Q: The target is a putative amidase domain-containing protein from Eubacteriales: MKNSGFYIMEYNREKAVEYAAKWAFSRNPQYYNFDKLGGDCTNFVSQVIFAGGGVMNYTPVYGWYYLSAQKRTASWTGVNYLYNFLTSNKGSGPFAEQVDAKDIKPGDIIQLSFGGAPNYNHSLVVVKVGLKSSAENIYIAAHTEDRFDYPLTNYSWSDIRYLHICGIRKNL

The starting nanobody, numbered sequentially, is: QLQLVESGGGLVQAGGSMRLSCAASGSVIFRYSGWHRQAPGKQRELVAAIYSEGTVYDDSVKGRFTISRDNTKNTVYLQMNSLKVEDTAVYYCARMRLSRDSRSYWGQGTQVTVSS

A model of the two together, with the target as the first chain:
């Protein structure tokens, strides 16, 4: 029997943004609160992606999953680990491309480096893109500090990358 | 000094209605206005918000609660219909200015108690 492949589901950007709005100023009790352990920004972004996609990748070590604080992948809570997972994922779950600001959409991910690439420090989720496709028209949600509908340009950064979620792979 | 003043809470029977108000001092324009609630022993959670792309509602209140805004009074409202005992909580208004200082401002909270 031929091994089943994947089919690609559409990332539900409306549900992703609804999740971000719901939890931007609080913490979902189904997840550990990492505020005191280096920050909650990537944990929050992973939750938003999961709300829009519904599929984790359970590959040990290199996947993207959360079962508990003690049983999660580094990619669920780590800025650079999330980037590496999303941009290299050939298996189940979300996958992304690095793009320019003009191609970003609500529910997509932005990561900031405050000290310069390749050391990225902060993960953000996009909640609005205005008519002009530039950083000045992007609004985000984030944890630590809690933000919703916050102008991207209120941050200062040395480097920035834009991750467009292309879809969600699900086993046939 | 920007202040948010919440009003309209109190005691109501299950099935009843109540309207909460959150007035802001001054002539400040807000980008975000939201209602959050915190029941005893629970985390604060979003109930409803108005932001630049429209409105958002928690699933537990969709169809029963309506958020609205009156810019002439600089006030945001939460109309709560078909109230349930599980809606009992302290309700907080949170608002964010249109300016570059996009810090969240929170009201003092108003108690809503729904009796069976």
């Amino acid at each position: 029997m031929k091994n089943s492949g994947f089919y690609i589901m559409e990332y539900n950007r409306e549900k992703a943004v609804e999740y971000a709005a719901k939890w931007a100023f609080s913490r979902n009790p189904q997840y550990y609160n990492f505020d005191k352990l280096g920050g909650d920004c990537t944990n929050f972004v992973s939750q938003v992606i999961f709300a829009g996609g519904g599929v984790m990748n359970y590959t040990p070590v290199y996947g993207w999953y959360y079962l508990s604080a003690q049983k999660r992948t580094a990619s669920w809570t780590g800025v650079n680990y999330l980037y590496n997972f999303l941009t290299s994922n050939k298996g189940s779950g979300p996958f992304a491309e690095q793009v320019d600001a003009k191609d970003i959409k609500p529910g997509d991910i932005i990561q900031l480096s405050f000290g310069g690439a390749p050391n990225y420090n902060h993960s953000l989720v996009v909640v609005k893109v205005g008519l002009k496709s530039s950083a000045e028209n992007i609004y985000i949600a984030a944890h630590t500090e809690d933000r919703f509908d916050y102008p991207l340009t209120n941050y200062s950064w040395s480097d920035i990358r834009y991750l467009h979620i292309c879809g969600i792979r699900k086993n046939l | 000094q920007l202040q948010l003043v919440e009003s309209g809470g109190g005691l109501v029977q299950a099935g009843g209605s109540m309207r909460l108000s959150c007035a802001a001092s001054g002539s400040v324009i807000f980008r975000y206005s939201g209602w959050h609630r915190q029941a005893p022993g629970k985390q604060r959670e979003l109930v409803a918000a108005i932001y630049s792309e429209g409105t958002v509602y928690d699933d537990s209140v969709k169809g029963r609660f309506t958020i609205s805004r009156d810019n002439t009074k600089n006030t945001v409202y939460l109309q709560m219909n078909s109230l349930k005992v599980e809606d009992t909580a302290v309700y907080y208004c949170a608002r964010m200015r249109l300016s570059r200082d996009s810090r969240s401002y929170w009201g003092q909270g108003t108690q809503v108690t729904v009796s069976s």

A: The structures are computed, so every binding effect here is a prediction rather than a measurement.

Q: Is the nanobody's Ser104Pro variant a weaker or stronger partner for the target?

A: Stronger, by prediction, so it becomes the template for further mutations. In CDR3, serine only grazes the target's Phe25, whereas proline packs against it, probably because its nonpolar ring suits an aromatic surface. The binder's Arg31 also leaves the target's Tyr139 and similarly charged Lys128.

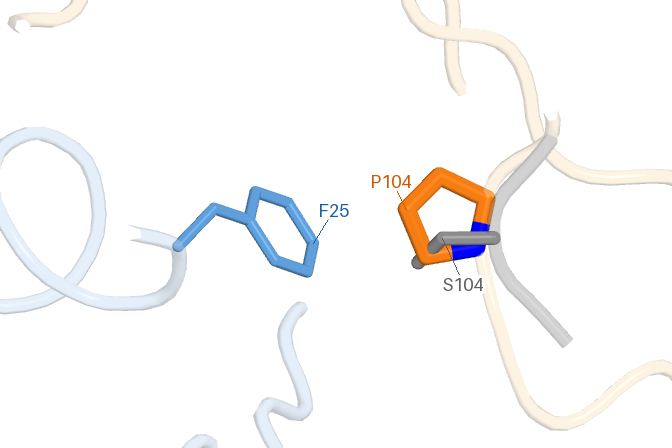
Ser104Pro beside Phe25, with the old side chain gray, the new one orange and target residues blue. Only one of the repeated predictions is pictured each time, with dashes for its possible hydrogen bonds; the text goes by what most predictions agree on, which may be fewer bonds.

Q: Does Glu53Phe raise, lower or preserve binding?

A: It lowers predicted binding. This CDR2 glutamate rests against the target's Lys128, and the variant cannot be placed reliably. A bulky ring may fit poorly there.

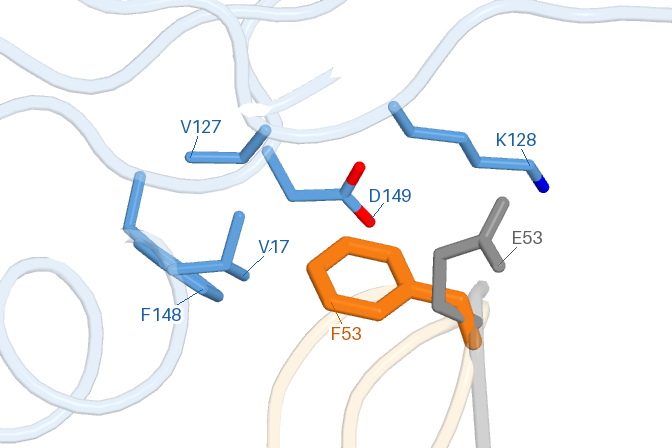
Glu53Phe near the target's Lys128 and Asp149.

Q: Gain, loss or no change from Tyr32Phe, Arg100Asp and Ser102Gln?

A: A large predicted loss. The template's Tyr32, in CDR1, lies against the target's Phe25 and Phe148. In CDR3, Arg100 brushes target Asn154, while Ser102 meets target Tyr150 and makes a backbone hydrogen bond to Arg147. The variant has no dependable pose, and no single mutation can be blamed.

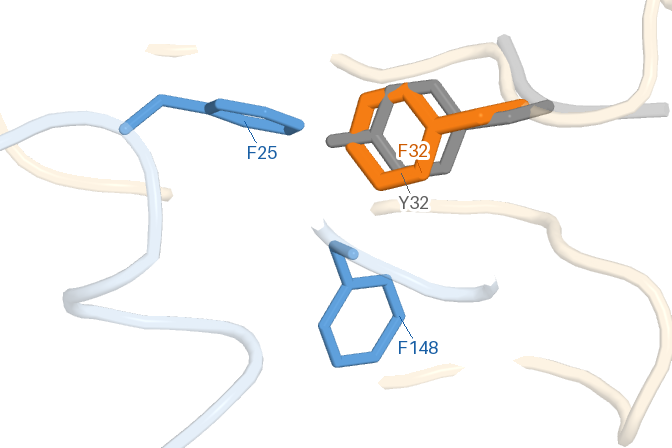
Tyr32Phe with the target's Phe25 and Phe148.

Q: How does Ser102Gly change binding?

A: It leaves predicted binding about as is, and the template stays. Glycine gives up serine's hydrogen bond and packing, only skimming the target's Asp146, Arg147 and Tyr150, so those serine contacts seem dispensable.

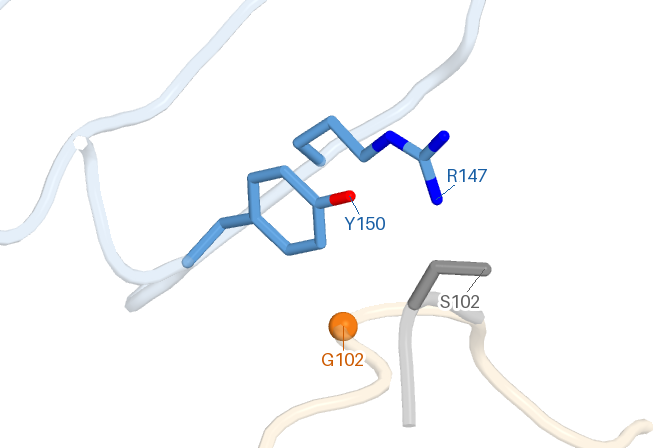
Ser102Gly beside the target's Arg147 and Tyr150.

Q: Is the design with Arg31Lys, Asp58Glu and Met96Tyr a weaker or stronger partner?

A: Much weaker, the predictions suggest. The template's Arg31 (CDR1) and Asp58 (CDR2) form salt bridges with the target's Asp149 and Lys22 respectively, and Met96 (CDR3) sits against target Phe25. No clear binding arrangement emerges. The charges are preserved, so altered reach or bulk may be responsible.

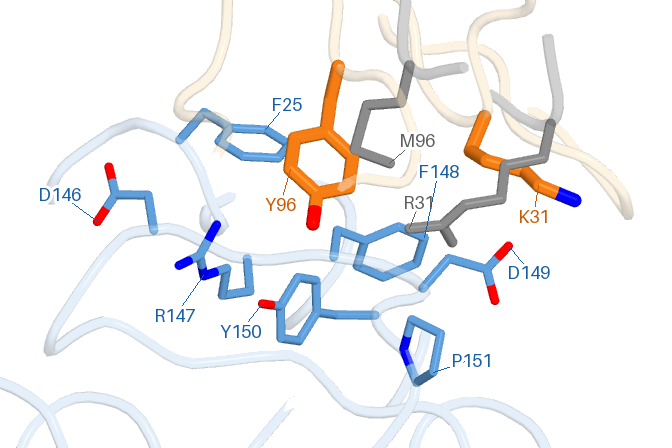
Met96Tyr and Arg31Lys near the target's Phe25 and Asp149.

Q: Do Arg31Phe, Tyr32Ala and Val56Ile raise, lower or preserve binding?

A: They sharply lower predicted binding. They remove the charge that pairs with target Asp149 and the ring against target Phe25 and Phe148, and enlarge a CDR2 side chain beside target Ala21. Any could matter, but the variant's placement is too uncertain to tell.

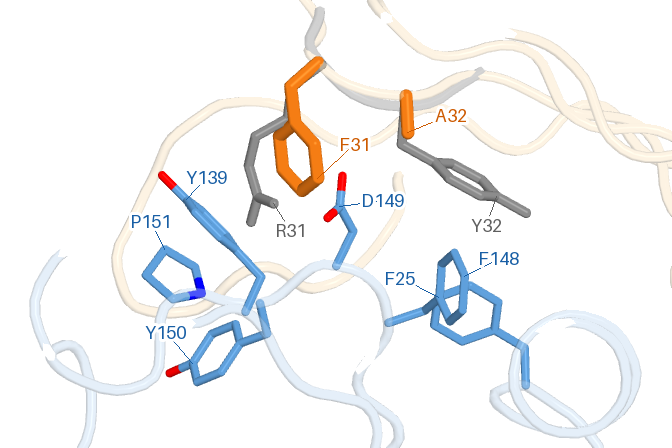
Arg31Phe and Tyr32Ala overlaid on the template's pose, near the target's Phe25, Phe148 and Asp149.

Q: Gain, loss or no change from Arg31Val, Asp58Gln and Pro104Leu?

A: A large computed loss, with no trustworthy pose. Neutral side chains cannot keep the salt bridges to the target's Asp149 and Lys22, a plausible cause, though the proline against target Phe25 goes too.

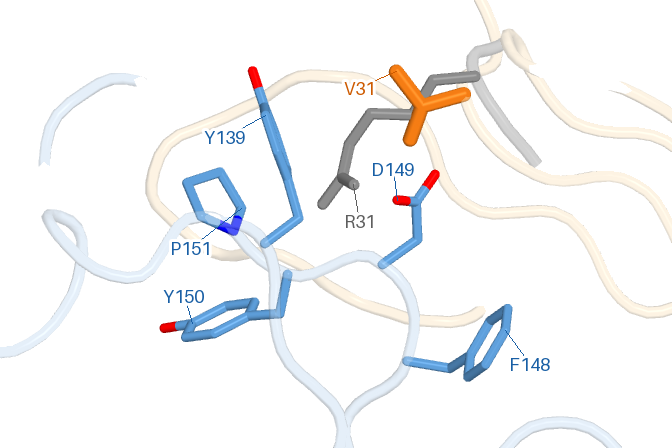
Arg31Val overlaid on the template's pose, near the target's Tyr139 and Asp149.

Q: Briefly, what does Met96Gly do to binding?

A: It erodes predicted binding. Methionine leans on the target's Phe25, while glycine makes no lasting contact, and the binder's Arg44 loses a backbone hydrogen bond to target Ser26. Removing the side chain entirely may also loosen CDR3.

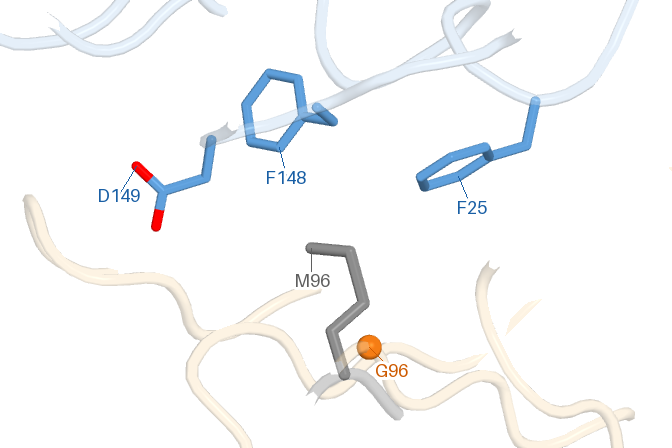
Met96Gly near the target's Phe25 and Phe148.

Q: Is the Tyr51Trp variant a weaker or stronger partner?

A: Much stronger, by prediction, and it becomes the template. This CDR2 tyrosine contacts the target's Phe148 and Asp149; tryptophan keeps both and also reaches Val17, Val127 and Lys128. Its larger ring probably fills a mostly hydrophobic patch, outweighing the hydrogen bonds to Asp149 that the binder's Ser52 loses.

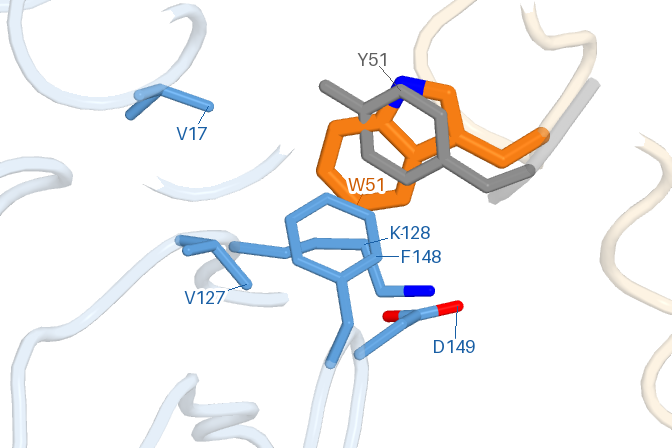
Tyr51Trp among the target's Val17, Val127, Lys128, Phe148 and Asp149.

Q: Do Trp51His, Val56His and Pro104Tyr raise, lower or preserve binding?

A: They greatly lower predicted binding, leaving the pose unresolved. Histidine, smaller and more polar, probably cannot cover tryptophan's patch. However, the binder also swaps Val56, lightly touching target Glu18 and Ala21, and its proline on target Phe25.

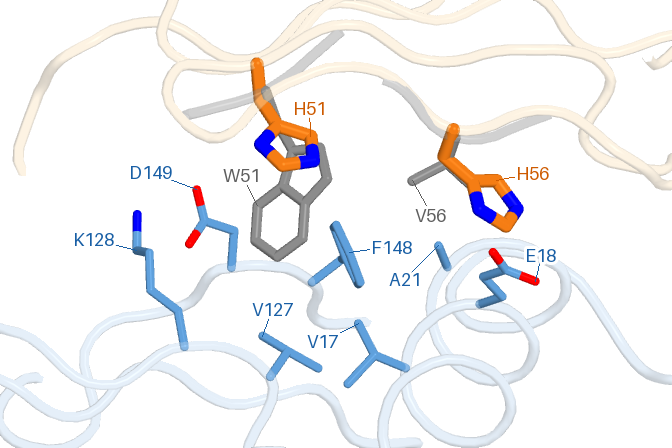
Trp51His and Val56His overlaid on the template's pose, near the target's Val17, Ala21 and Phe148.

Q: Gain, loss or no change from Trp51Tyr, Arg100Gln and Ser102Ile?

A: A large predicted loss. In this template, Arg100 hydrogen-bonds to the target's Thr153 backbone and Asn154, and Ser102 rests on target Tyr150. Giving up tryptophan probably costs packing, but earlier designs dock with tyrosine, so that alone does not explain why this one lacks a reliable pose.

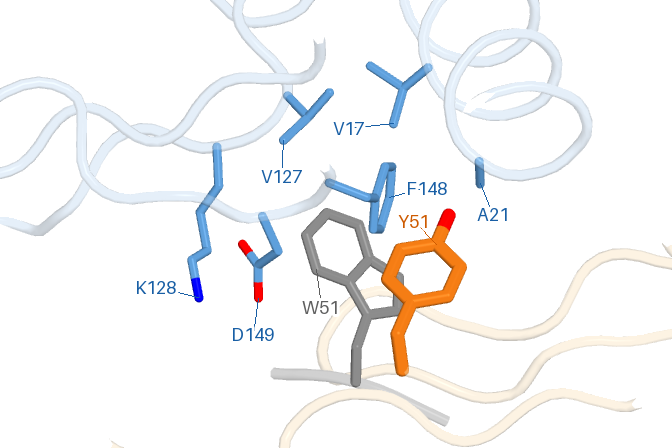
Trp51Tyr near the target's Val17, Val127 and Phe148.

Q: How do Met96Ser, Ser99Glu and Ser102Gly change binding?

A: They boost predicted binding, and all three CDR3 mutations join the template. Position 96 loses its packing on the target's Phe25 and Phe148, position 102 loosens from target Tyr150, and position 99 has no steady contact either way. Elsewhere, the binder's Leu98 gains packing on target Pro151 and its Asp101 a salt bridge with target Arg147, while its Arg100 and Trp106 lose contacts. The benefit may come from the loop resettling.

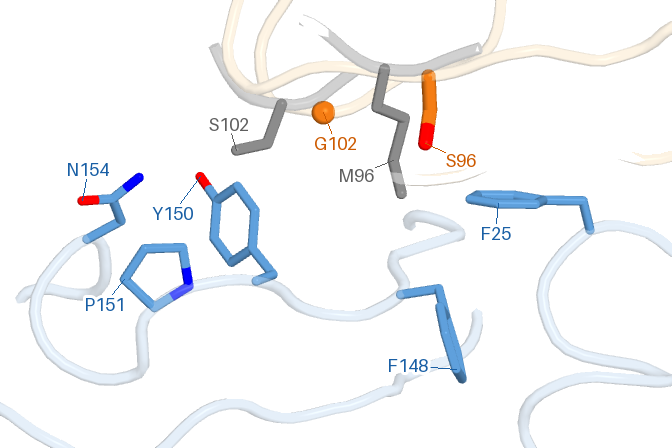
Ser102Gly and Met96Ser near the target's Phe25, Phe148 and Tyr150.

Q: Is the design with Glu53Gly, Ser96Leu and Leu98Asn a weaker or stronger partner?

A: Apparently neither, as modelled, so the template stays. Leu96 regains the target's Phe25, but positions 53 and 98 let go of target Lys128 and Pro151. The binder's Glu99 picks up target Tyr139, Pro151 and Asn154, while its Asp101 loses target Arg147 and Tyr150. These exchanges may cancel.

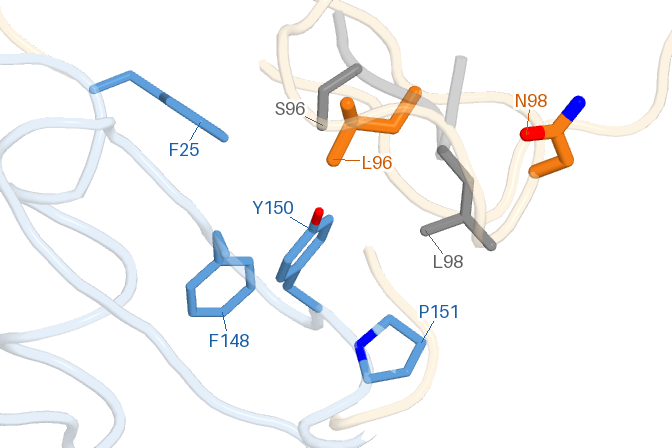
Ser96Leu and Leu98Asn near the target's Phe25 and Pro151.

Q: Do Arg97Ser, Leu98Val and Arg103Gly raise, lower or preserve binding?

A: They raise predicted binding, and all three are kept. In CDR3, Val98 retains packing on target Pro151 and adds a backbone hydrogen bond to Asn154. Gly103 makes one to target Arg147, where arginine only grazes Glu145, and position 97 has no steady contact before or after. The binder's Glu53 gains a salt bridge with target Lys128 as its Asp101 loses one with Arg147. Smaller side chains may let the backbone settle closer, though no mutation is isolated.

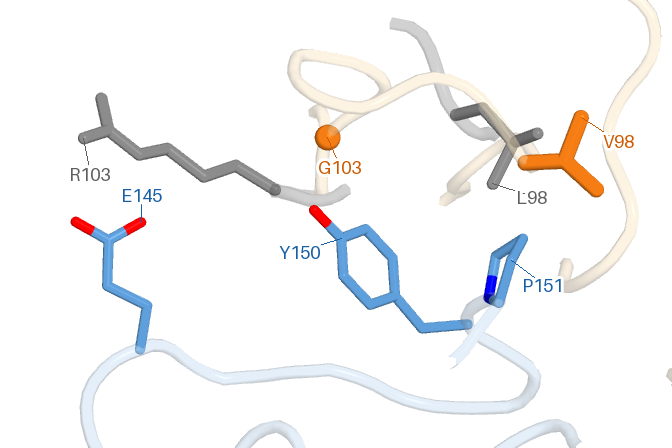
Leu98Val and Arg103Gly near the target's Glu145, Tyr150 and Pro151.

Q: Gain, loss or no change from Trp51Met, Ser52Trp and Glu99Thr?

A: A large predicted loss, and the template stays. Its Trp51 covers the target's Val17, Val127, Phe148 and Asp149, its Ser52 hydrogen-bonds to that aspartate, and its Glu99 only skims target Tyr150 and Asn154. The variant finds no convincing fit. Flexible methionine may be a poor substitute for the broad ring, and tryptophan at 52 may crowd the site, but their effects cannot be separated.

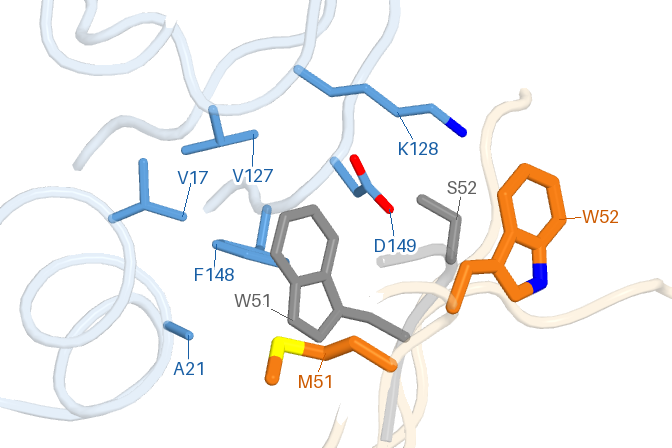
Trp51Met and Ser52Trp near the target's Val17, Val127, Phe148 and Asp149.

Q: Which design comes out best overall?

A: The one carrying Tyr51Trp, Met96Ser, Arg97Ser, Leu98Val, Ser99Glu, Ser102Gly, Arg103Gly and Ser104Pro. It has a confidently modelled interface and is predicted to bind far better than the start: QLQLVESGGGLVQAGGSMRLSCAASGSVIFRYSGWHRQAPGKQRELVAAIWSEGTVYDDSVKGRFTISRDNTKNTVYLQMNSLKVEDTAVYYCARSSVERDGGPYWGQGTQVTVSS

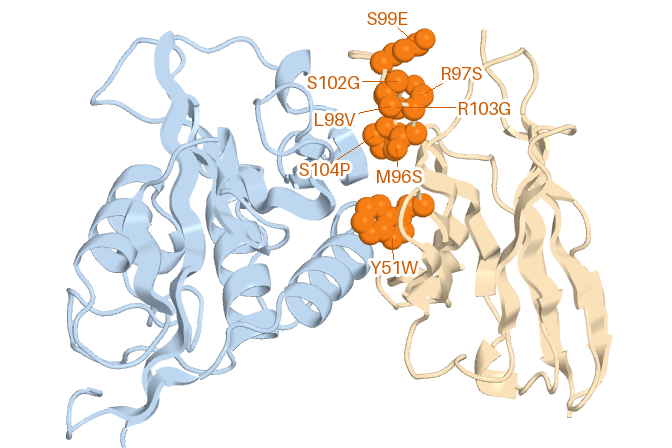
The final complex, with the target pale blue, the binder pale orange and side chains that differ from the start as orange spheres.

Q: What does this target want from a binder?

A: The predictions favor rings against its hydrophobic surface: Trp51 on the target's Val17, Val127 and Phe148, and Pro104 on its Phe25, each supported by a single mutation. The binder's Tyr32 and framework Trp106 also cover Phe25.

Around that core, the best model pairs the binder's Arg31, Glu53 and Asp58 with the target's Asp149, Lys128 and Lys22 respectively. In CDR3, the predictions favor compact residues such as Val98 and Gly103, with backbone hydrogen bonds to the target's Asn154 and Arg147, though that evidence comes from combined mutations.

They disfavor phenylalanine at binder position 53 and glycine at 96. Every design replacing the binder's Arg31, Tyr32, Trp51 or Asp58 is also predicted to bind far worse, although each carries other mutations too.